# Mutating a minibinder against a fungal alpha/beta hydrolase fold protein

A tyrosine stands out from a helix on our target, an alpha/beta hydrolase fold-3 domain-containing protein from the leotiomyceta fungi. Around it lie polar helical residues and loops that mix greasy side chains with charged ones. Our starting binder, 93 residues long, is modelled against this patch. Every structure here is computed, and every effect on binding comes from a calculation rather than an experiment.

Target sequence, possibly one domain of the protein: MTISREELLELGKPDQEFEELLAKREPYIILDDAFNVPQLREQEKAYMKTVAKTVKPSPEVIEVDRRIPVRDGTSIPVRFHSPRNPPASGSPILVMLHSGGYCIGGLDNRLEDCRMFVEKWGFVVVNVDYRLAPEHPFPTPVHDAYDAVKWAADNASELHANPSAGFIIGGNSTGATLGAIISLIARDEGLSPPLTGVLLSVPTVVDPEVVPESYKEQYLSHDQNSDAPYYLTRLNEVFKAAYKPDRTSHLASPLLHRAGHKDLPPAYIQICGLDPARDDGFIYDRVLREAGVKTRVDVYPGLPHAFWAFLPQLSSSKKYGADLIDGISWLLEQSQNKSSNL

Starting binder: MSEEVKEALKTLLEFAEEAEKEGAAGIFLSDESKEAIKKIVNGEADEETAKKLIKNILGDLLLSQMHGRLLEYMDENPELKKAVKTIIEYAKQ

This is the structural model for those sequences.
């Protein structure tokens, strides 16, 4: 399905419910100061511990923290979320990659979702605490995340897992971008068993300053949505300065992979219309589809980047919840088809 | 520092402590931020020190906005909204 320039721009018009919400409040509360990144990371860790205490516990989910080795001889923390009663054929695997601009985030992020994935589908969820900038700049976070995926592939039997039932990676925002990057690495290195799916929730795929000429006519949203409500522009600039990515490398800009995008696993993509990154999602969907990769896309017109996290009261946030369930089910259905061909 | 800013800090602390008692994740203040508020309100910090302490408090509010229900709580509680605005305006001076 080809989306026109006019259709893309229309997605940037604010959602009616969201617009009514803005009319009832000061339209925007942004704490857009330059923060010390290590200090903000420690504050977030304390916050997420408090949040974790409020999440409904699940007697059906076993949670264990371990350290796993990575390529430079050190180890990184990982949290396993496992079913108390695993499927007879073995659990599918989901490698969860947290958000936070490569600078913040950790194992307490998305705890409720991790538990839900175990409860609904019997996943073993591998939540990865990859090393963060500025202490560990580009490409250390990427290497750590891939090493965790490889560890999960190599140790599936220890996890009581069956990757042919599903081997999915991804997350939201930075975690989605990592999912796109790692799917390329996994293809190129011949990861065995192979990935069967990728979750790309509001991804970025190319730095705005290095967009290929052939995509510039579709690359509208960074300009159109530059003043999007609740977008943390200054914080994102601080994170990028700390991470120091090579913006032309496919390890930062997965759109730019020189060998192209054939033979990647099916992707479930979520796109917000009032997001500077909106068109990254649409361009990547097109690139994947043109390379013969199956995709499913859910679009949230007129809503900001990852709005469900801070505006849960919106009807679109409830729709997001249902869509996530359907999208994960769709990814698992694709793994069954791929598994039958082997 | 004005009494309006001190009252705003008291209001913020009260909402955060009530949220903590109820196990709600909408507003979070670290122990350091709670102590900072008490120090400022009690007149135990000069203007320069108070502004530094308030920047740490704003870090906690940013995280409550990013990961929590801060915006929803402010919609439901106009006195909290007014307090947060007062604190942000003071920090910008």
């Amino acid at each position: 399905m080809t989306i026109s320039r006019e259709e893309l721009l229309e997605l940037g018009k604010p959602d009616q419910e969201f617009e009514e919400l803005l009319a009832k409040r000061e339209p925007y509360i942004i704490l857009d100061d330059a923060f010390n990144v290590p200090q903000l990371r420690e504050q977030e860790k304390a916050y997420m511990k408090t949040v974790a205490k409020t999440v409904k516990p699940s007697p059906e989910v076993i949670e264990v923290d371990r350290r796993i080795p990575v390529r430079d001889g050190t180890s990184i923390p990982v949290r396993f979320h496992s079913p108390r009663n695993p499927p007879a054929s073995g659990s599918p695997i989901l490698v969860m990659l947290h958000s936070g601009g490569y600078c913040i985030g950790g194992l307490d992020n998305r705890l409720e979702d991790c538990r839900m994935f175990v409860e609904k589908w019997g996943f073993v969820v591998v939540n990865v605490d990859y090393r963060l900038a500025p202490e560990h700049p580009f490409p250390t976070p990427v290497h750590d995340a891939y090493d965790a995926v490889k560890w999960a592939a190599d140790n599936a039997s220890e996890l009581h897992a069956n990757p042919s039932a599903g081997f999915i990676i991804g997350g939201n925002s930075t975690g989605a971008t990592l999912g796109a990057i790692i799917s390329l690495i996994a293809r190129d290195e011949g990861l065995s068993p192979p990935l069967t799916g990728v979750l790309l929730s509001v991804p970025t795929v190319v730095d705005p300053e290095v967009v290929p000429e052939s995509y510039k006519e579709q690359y509208l949203s960074h300009d159109q949505n530059s003043d999007a409500p609740y977008y943390l522009t200054r914080l994102n600039e601080v994170f990028k300065a700390a991470y120091k990515p090579d913006r032309t490398s496919h390890l930062a800009s997965p759109l730019l992979h020189r060998a192209g995008h054939k033979d990647l696993p099916p992707a479930y993509i979520q796109i917000c219309g009032l997001d500077p990154a909106r068109d990254d999602g649409f361009i990547y969907d097109r690139v994947l589809r043109e390379a013969g990769v199956k995709t499913r896309v859910d679009v949230y017109p007129g809503l900001p980047h990852a709005f469900w996290a801070f505006l849960p009261q919106l009807s679109s946030s409830k729709k997001y919840g249902a869509d996530l369930i359907d999208g994960i089910s769709w990814l698992l259905e694709q793994s069954q088809n791929k598994s039958s061909n082997l | 520092m004005s009494e309006e800013v001190k009252e705003a800090l008291k209001t913020l602390l009260e909402f955060a402590e009530e949220a903590e008692k109820e196990g709600a994740a909408g507003i979070f203040l670290s122990d350091e931020s709670k102590e900072a508020i008490k120090k400022i309100v009690n007149g135990e910090a000069d203007e320069e020190t108070a502004k530094k302490l308030i920047k740490n408090i704003l870090g906690d509010l940013l995280l409550s906005q990013m990961h929590g229900r801060l915006l929803e709580y402010m919609d439901e509680n106009p006195e909290l909204k007014k307090a947060v605005k007062t604190i942000i305006e003071y920090a910008k001076q």

The tyrosine is the target's Y47. In the starting model, the binder's third helix runs across the site, a loop around binder F28 lies beside Y47, and the fourth and fifth helices reach the target's R25 and E26. Each step mutates the running best and is compared with it. Mutations always refer to the binder.

1. L63I changes a third-helix leucine that rests against the target's L40, Q43 and E44. Does it render the binder less effective at binding the target? Prediction: no, more effective. Isoleucine keeps those neighbours and also reaches Y47, although binder G68 loses its backbone hydrogen bond to that tyrosine. The two side chains are the same size, so the gain probably comes from shape, with the earlier branch fitting this stretch of helix better. L63I joins the running best.

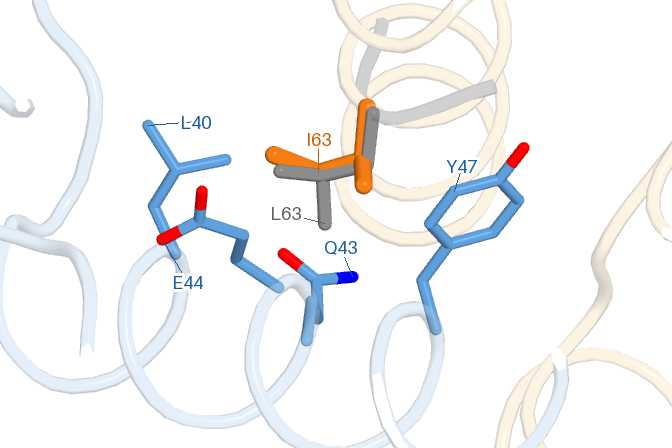
L63I beside target L40, Q43, E44 and Y47, with the old side chain in gray, the new one in orange and the target's residues in blue. The close-ups each come from a single predicted structure, whose polar contacts are dashed; only those that persist from model to model count as bonds in the text.

2. F28Y adds a hydroxyl to the loop phenylalanine that lies against the target's A46, Y47 and T50. Does it strengthen or weaken the modelled complex? Prediction: it does neither. Tyrosine touches the same residues, and its hydroxyl finds no hydrogen bond partner on the target. The ring seems to do the same job either way, and the running best keeps F28.

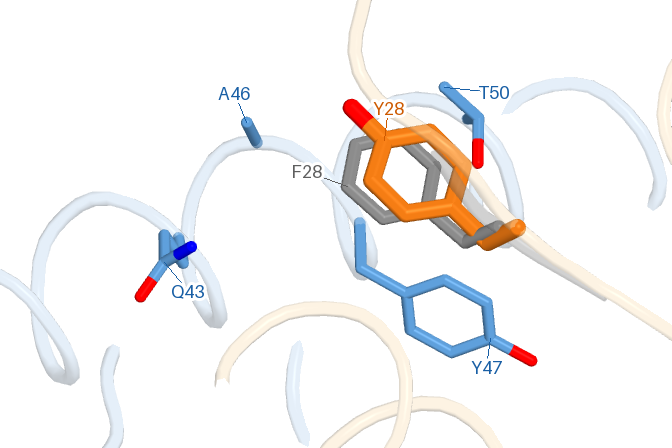
F28Y with target Q43, A46, Y47 and T50.

3. I63W+H67L alters two third-helix residues. I63 contacts the target's L40, Q43, E44 and Y47, while H67 hydrogen bonds to E44 and leans on Y47 and M48. Hypothetically, would the pair make this binder worse at binding the target or better? Prediction: much worse. Tryptophan adds a contact with target I104 and a hydrogen bond to the backbone of L40, but leucine gives up both the bond to E44 and the contact with M48. The large ring may crowd the helix, or the histidine may be missed, and this step cannot separate the two. Neither mutation is kept.

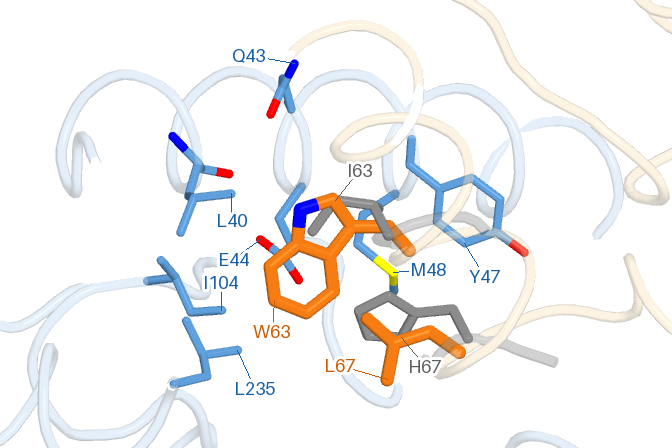
I63W+H67L among target L40, Q43, E44, Y47, M48 and I104.

4. N56D+E72D places aspartates in the third and fourth helices. N56 hydrogen bonds to the target's Q39 and, through its backbone, to Q43; E72 hydrogen bonds to target Q313. If we introduced both, should we expect the binder to improve? Prediction: yes, improvement expected. Those bonds all survive, D72 adds a salt bridge to target R25, and binder L62 picks up target I30. Pairing an acid with that arginine is a plausible source of the gain, though the two mutations arrive together. Both enter the running best.

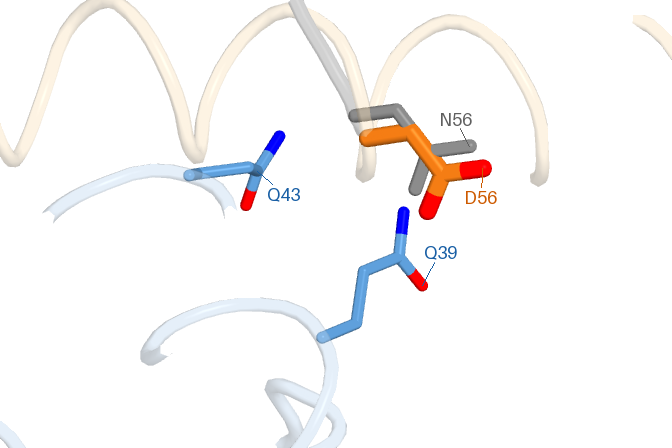
N56D with target Q39 and Q43.

5. G59A adds a methyl group to a third-helix glycine that only grazes the target's F35, L40 and Q43. Is it something I'd regret ordering, binding-wise? Prediction: probably; binding gets worse. Alanine does settle against F35, but binder L61 loses touch with target I30. Alanine normally suits a helix, so one reading is that the chains sit too close here for even a methyl, which nudges the helix aside. Glycine stays.

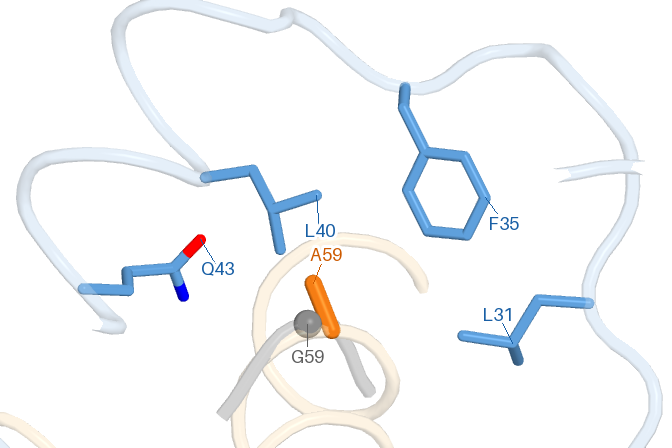
G59A near target L31, F35, L40 and Q43.

6. D60Y puts an aromatic ring in place of the third-helix aspartate that hydrogen bonds to the target's Q43. Does it render the binder less effective at binding the target? Prediction: yes, less effective. The bond to Q43 goes, and the new tyrosine lies on target A46 and Y47, both of which binder F28 loses. Binder L62 also leaves target L232. Despite some fresh contacts elsewhere, the ring appears to trade a useful polar bond for a surface that was already covered. D60 remains.

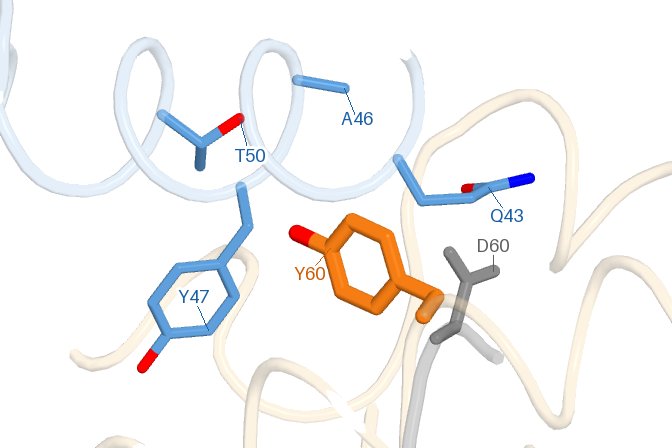
D60Y with target Q43, A46, Y47 and T50.

7. D75K reverses the charge of a fourth-helix aspartate that forms a salt bridge with the target's R25. Does it strengthen or weaken the modelled complex? Prediction: it weakens it. Lysine lies along target K24, R25 and E26 without forming a salt bridge. Nearby, binder L71 exchanges target Y230 for E26, and binder D72 loses its bond to Q313. A positive charge is probably unwelcome beside a lysine and an arginine, and the running best keeps D75.

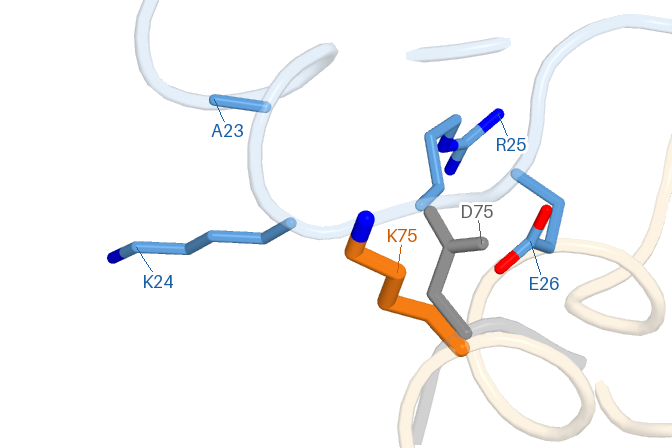
D75K near target K24, R25 and E26, with the old binder laid onto the new pose.

8. D60S+M66W shortens the aspartate bonded to the target's Q43 and enlarges a third-helix methionine that rests on target L232. Hypothetically, would this make the binder worse at binding or better? Prediction: far worse. Serine hardly reaches Q43. Tryptophan spreads over target I104, L232, L235 and F239, yet binder L61 and L62 both come away from target I30. The lost hydrogen bond, a helix displaced by the bulky ring, or both could be responsible. The pair is dropped.

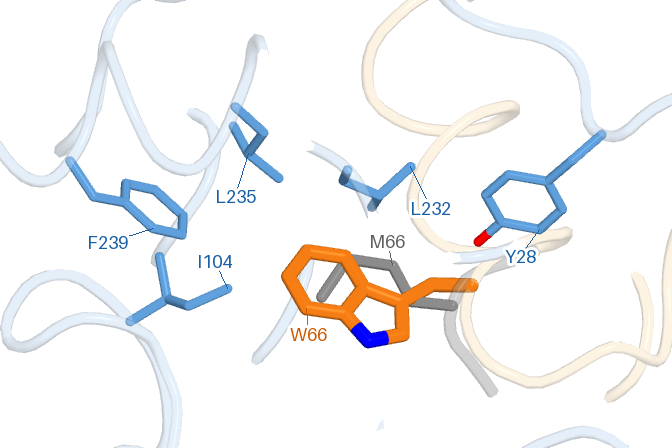
M66W among target Y28, I104, L232, L235 and F239.

9. D60P+H67E changes the aspartate bonded to the target's Q43 and the histidine that sits against target Y47 and M48. If we introduced these, should we expect the binder to improve? Prediction: no, expect a steep decline. Proline touches Q43 without a hydrogen bond, while glutamate loses M48 and brings a negative charge close to target E44. Binder D56 also loses its bond to Q39, and L62 its contact with L232. Proline tends to disturb helices and like charges repel, so either mutation could do the damage. Neither is carried forward.

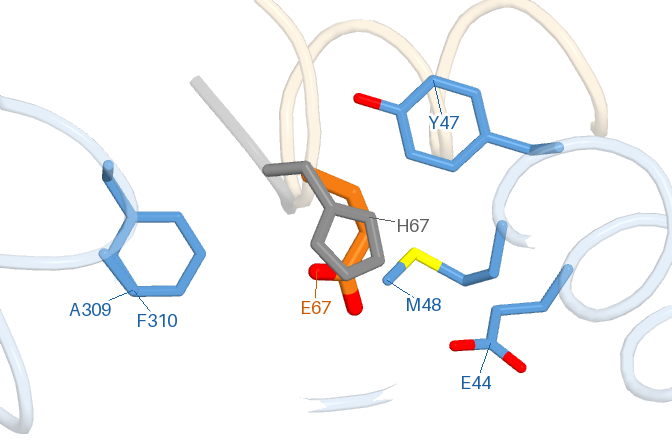
H67E with target E44, Y47, M48, A309 and F310.

10. D72E restores the original glutamate where aspartate now forms a salt bridge with the target's R25 and a hydrogen bond with Q313. Would I regret ordering it, binding-wise? Prediction: probably; binding gets worse. Glutamate makes neither bond and only brushes R25, and binder L61 and L62 lose target I30. Since the charge is unchanged, the shorter side chain seems to position it better. This isolates one half of step 4 and supports a contribution from D72, which stays.

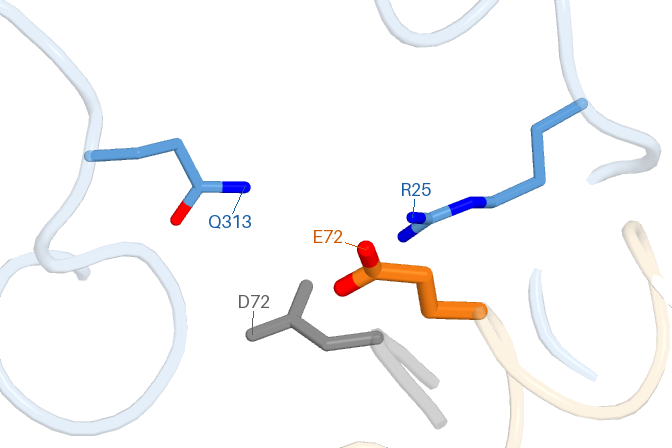
D72E with target R25 and Q313.

11. F28I replaces the loop ring that covers the target's A46, Y47 and T50 with a branched aliphatic side chain. Does it render the binder less effective at binding the target? Prediction: no; about equally effective. Isoleucine lets go of A46 but holds Y47 and T50. Taken with step 2, this suggests that a sizeable nonpolar surface is enough here, aromatic or not. The running best is unchanged.

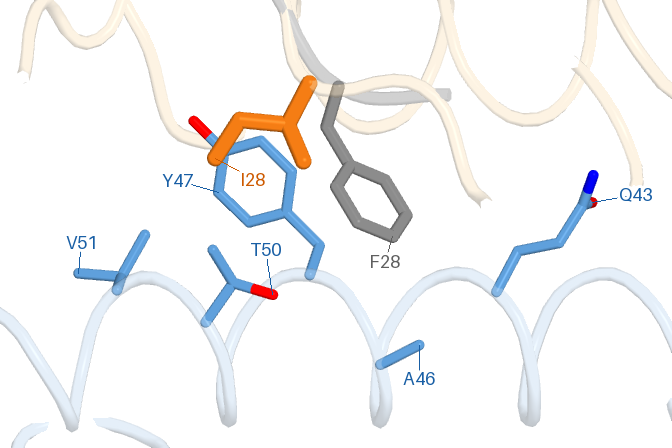
F28I with target Q43, A46, Y47, T50 and V51.

12. L62A trims a third-helix leucine nestled among the target's I30, D32, F35 and L232. Does it strengthen or weaken the modelled complex? Prediction: it weakens it greatly. Alanine loses all of those partners and touches only target L31. New contacts from binder A25 and Q65 do not make up the difference. The leucine probably anchors the helix by burying itself between the target's greasy loops, and it is retained.

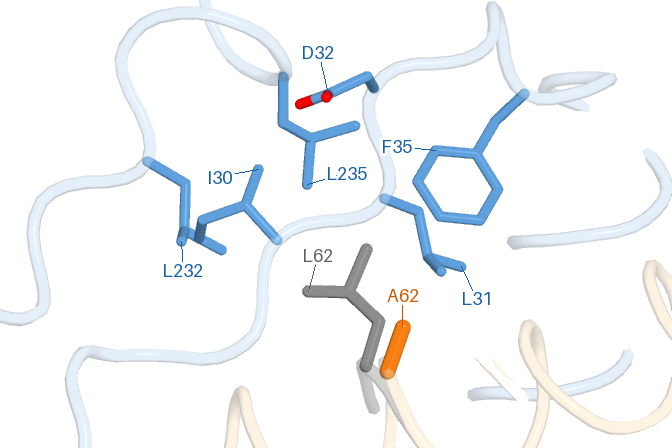
L62A among target I30, L31, D32, F35, L232 and L235.

13. L58M+I63T changes two hydrophobic residues of the third helix. L58 rests on the target's I30 and L31, and I63 on L40, Q43, E44 and Y47. Hypothetically, would the pair make this binder worse or better? Prediction: much worse. Methionine keeps only I30, threonine keeps only Q43 and E44, and binder L62 slips off target I30 and L232. Threonine branches like isoleucine but is smaller and polar, so it may underfill the spot, though the methionine could share the blame. Both are discarded.

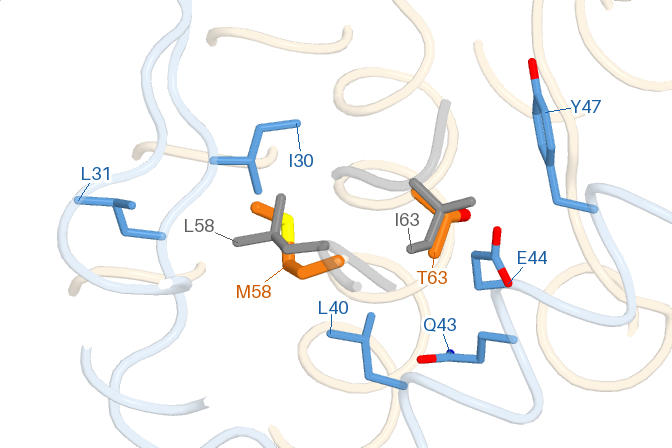
L58M+I63T with target I30, L31, L40, Q43, E44 and Y47.

14. G59D+M66L mutates the glycine that skims the target's F35, L40 and Q43, along with the methionine on target L232. If we introduced both, should we expect the binder to improve? Prediction: no, expect a large decline. The mutated positions keep much the same contacts, binder L62 loses L232, and binder A25 gains a backbone hydrogen bond to Y47. That hardly explains so large a drop. An acid beside greasy F35 and L40 may be costly, but the leucine cannot be cleared. The running best stands.

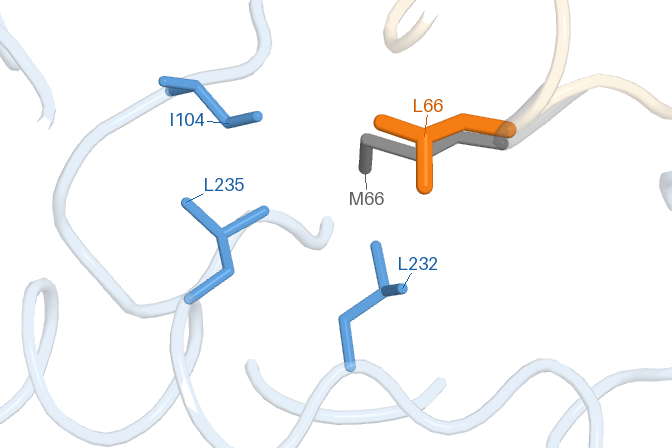
M66L with target I104, L232 and L235.

15. S64M lengthens a third-helix serine that makes only glancing contact with the target's Y47. Is it something I'd regret ordering, binding-wise? Prediction: no, it improves binding. Methionine lies against Y47, with no contacts lost elsewhere. Its flexible, sulfur-bearing chain suits aromatic rings, and it probably covers surface that serine left open. S64M joins the running best.

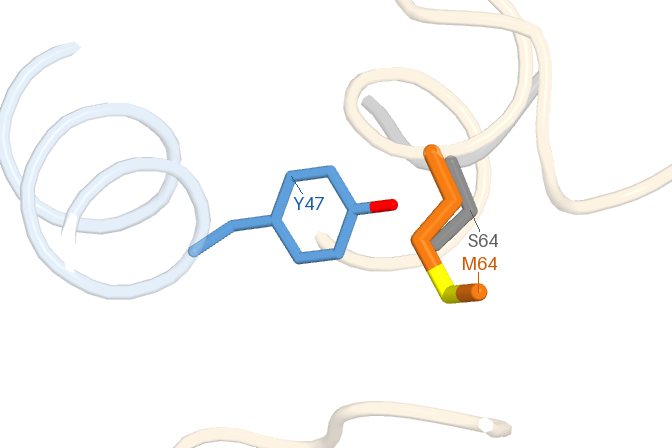
S64M beside target Y47.

16. F28Y+Q65D revisits the loop ring on the target's A46, Y47 and T50, and changes a third-helix glutamine that lightly touches target Y28, I29, L232 and F310. Does the pair render the binder less effective at binding the target? Prediction: yes, less effective. The new tyrosine keeps the ring's contacts, while aspartate only grazes target Y28 and F310. Binder G68 and R69 gain contacts, but L62 loses target L232 and H67 loses Y47. F28Y made little difference on an earlier design, so suspicion falls on the new charge in nonpolar surroundings. Neither mutation is kept.

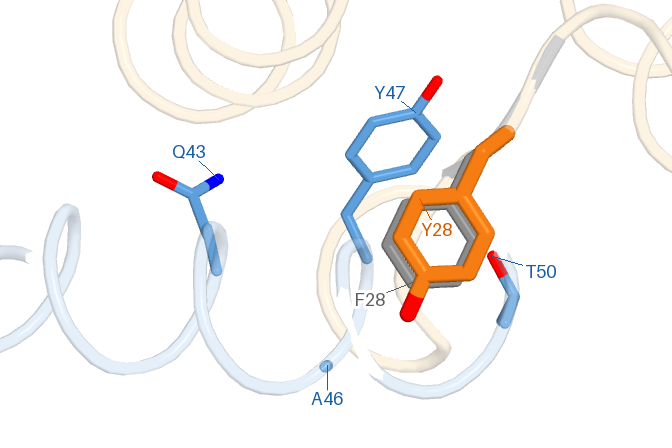
F28Y beside target Q43, A46, Y47 and T50.

The best design overall comes from step 15 and carries N56D+L63I+S64M+E72D. It is predicted to bind far better than the starting design, and its interface is modelled with confidence.

Final binder: MSEEVKEALKTLLEFAEEAEKEGAAGIFLSDESKEAIKKIVNGEADEETAKKLIKDILGDLLIMQMHGRLLDYMDENPELKKAVKTIIEYAKQ

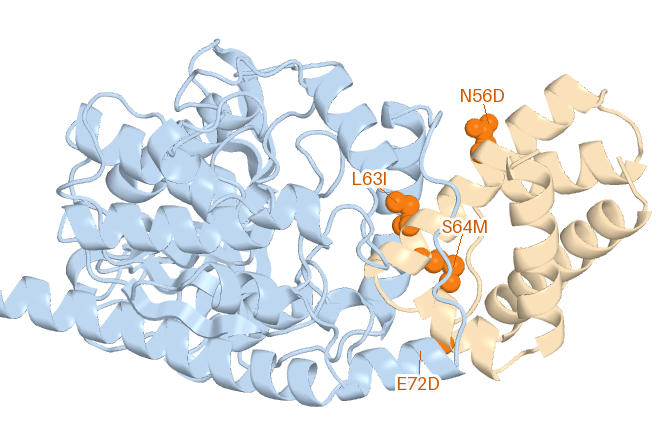
The whole final complex, with the target in pale blue, the binder in pale orange and the side chains that differ from the start as orange spheres.

So what does this target want? The predictions favor a helix with well-fitted, medium-sized hydrophobic side chains: leucine at binder position 62 against the target's F35 and L232, isoleucine at 63 against L40, E44 and Y47, and methionine at 64 on Y47. Binder position 28 covers that tyrosine about equally well as phenylalanine, tyrosine or isoleucine. M66 on target L232 and H67 beside E44, Y47 and M48 are worth keeping, although they were only ever replaced in pairs of mutations.

Around that core, the predictions favor aspartates at binder positions 72 and 75 to pair with the target's R25, and at 60 to hydrogen bond with Q43. Binder D56 sits by target Q39 and K85 pairs with E26, but neither was changed alone.

The models argue against shrinking binder L62, adding a side chain at G59, putting a ring at 60 or placing a positive charge next to target R25. Less certainly, they disfavor tryptophan at binder 63 or 66, threonine at 63, proline at 60 and acids at 65 or 67. Extra contacts often come with weaker predicted binding here, so the additions to favor are those that fill open surface while leaving their neighbours in place.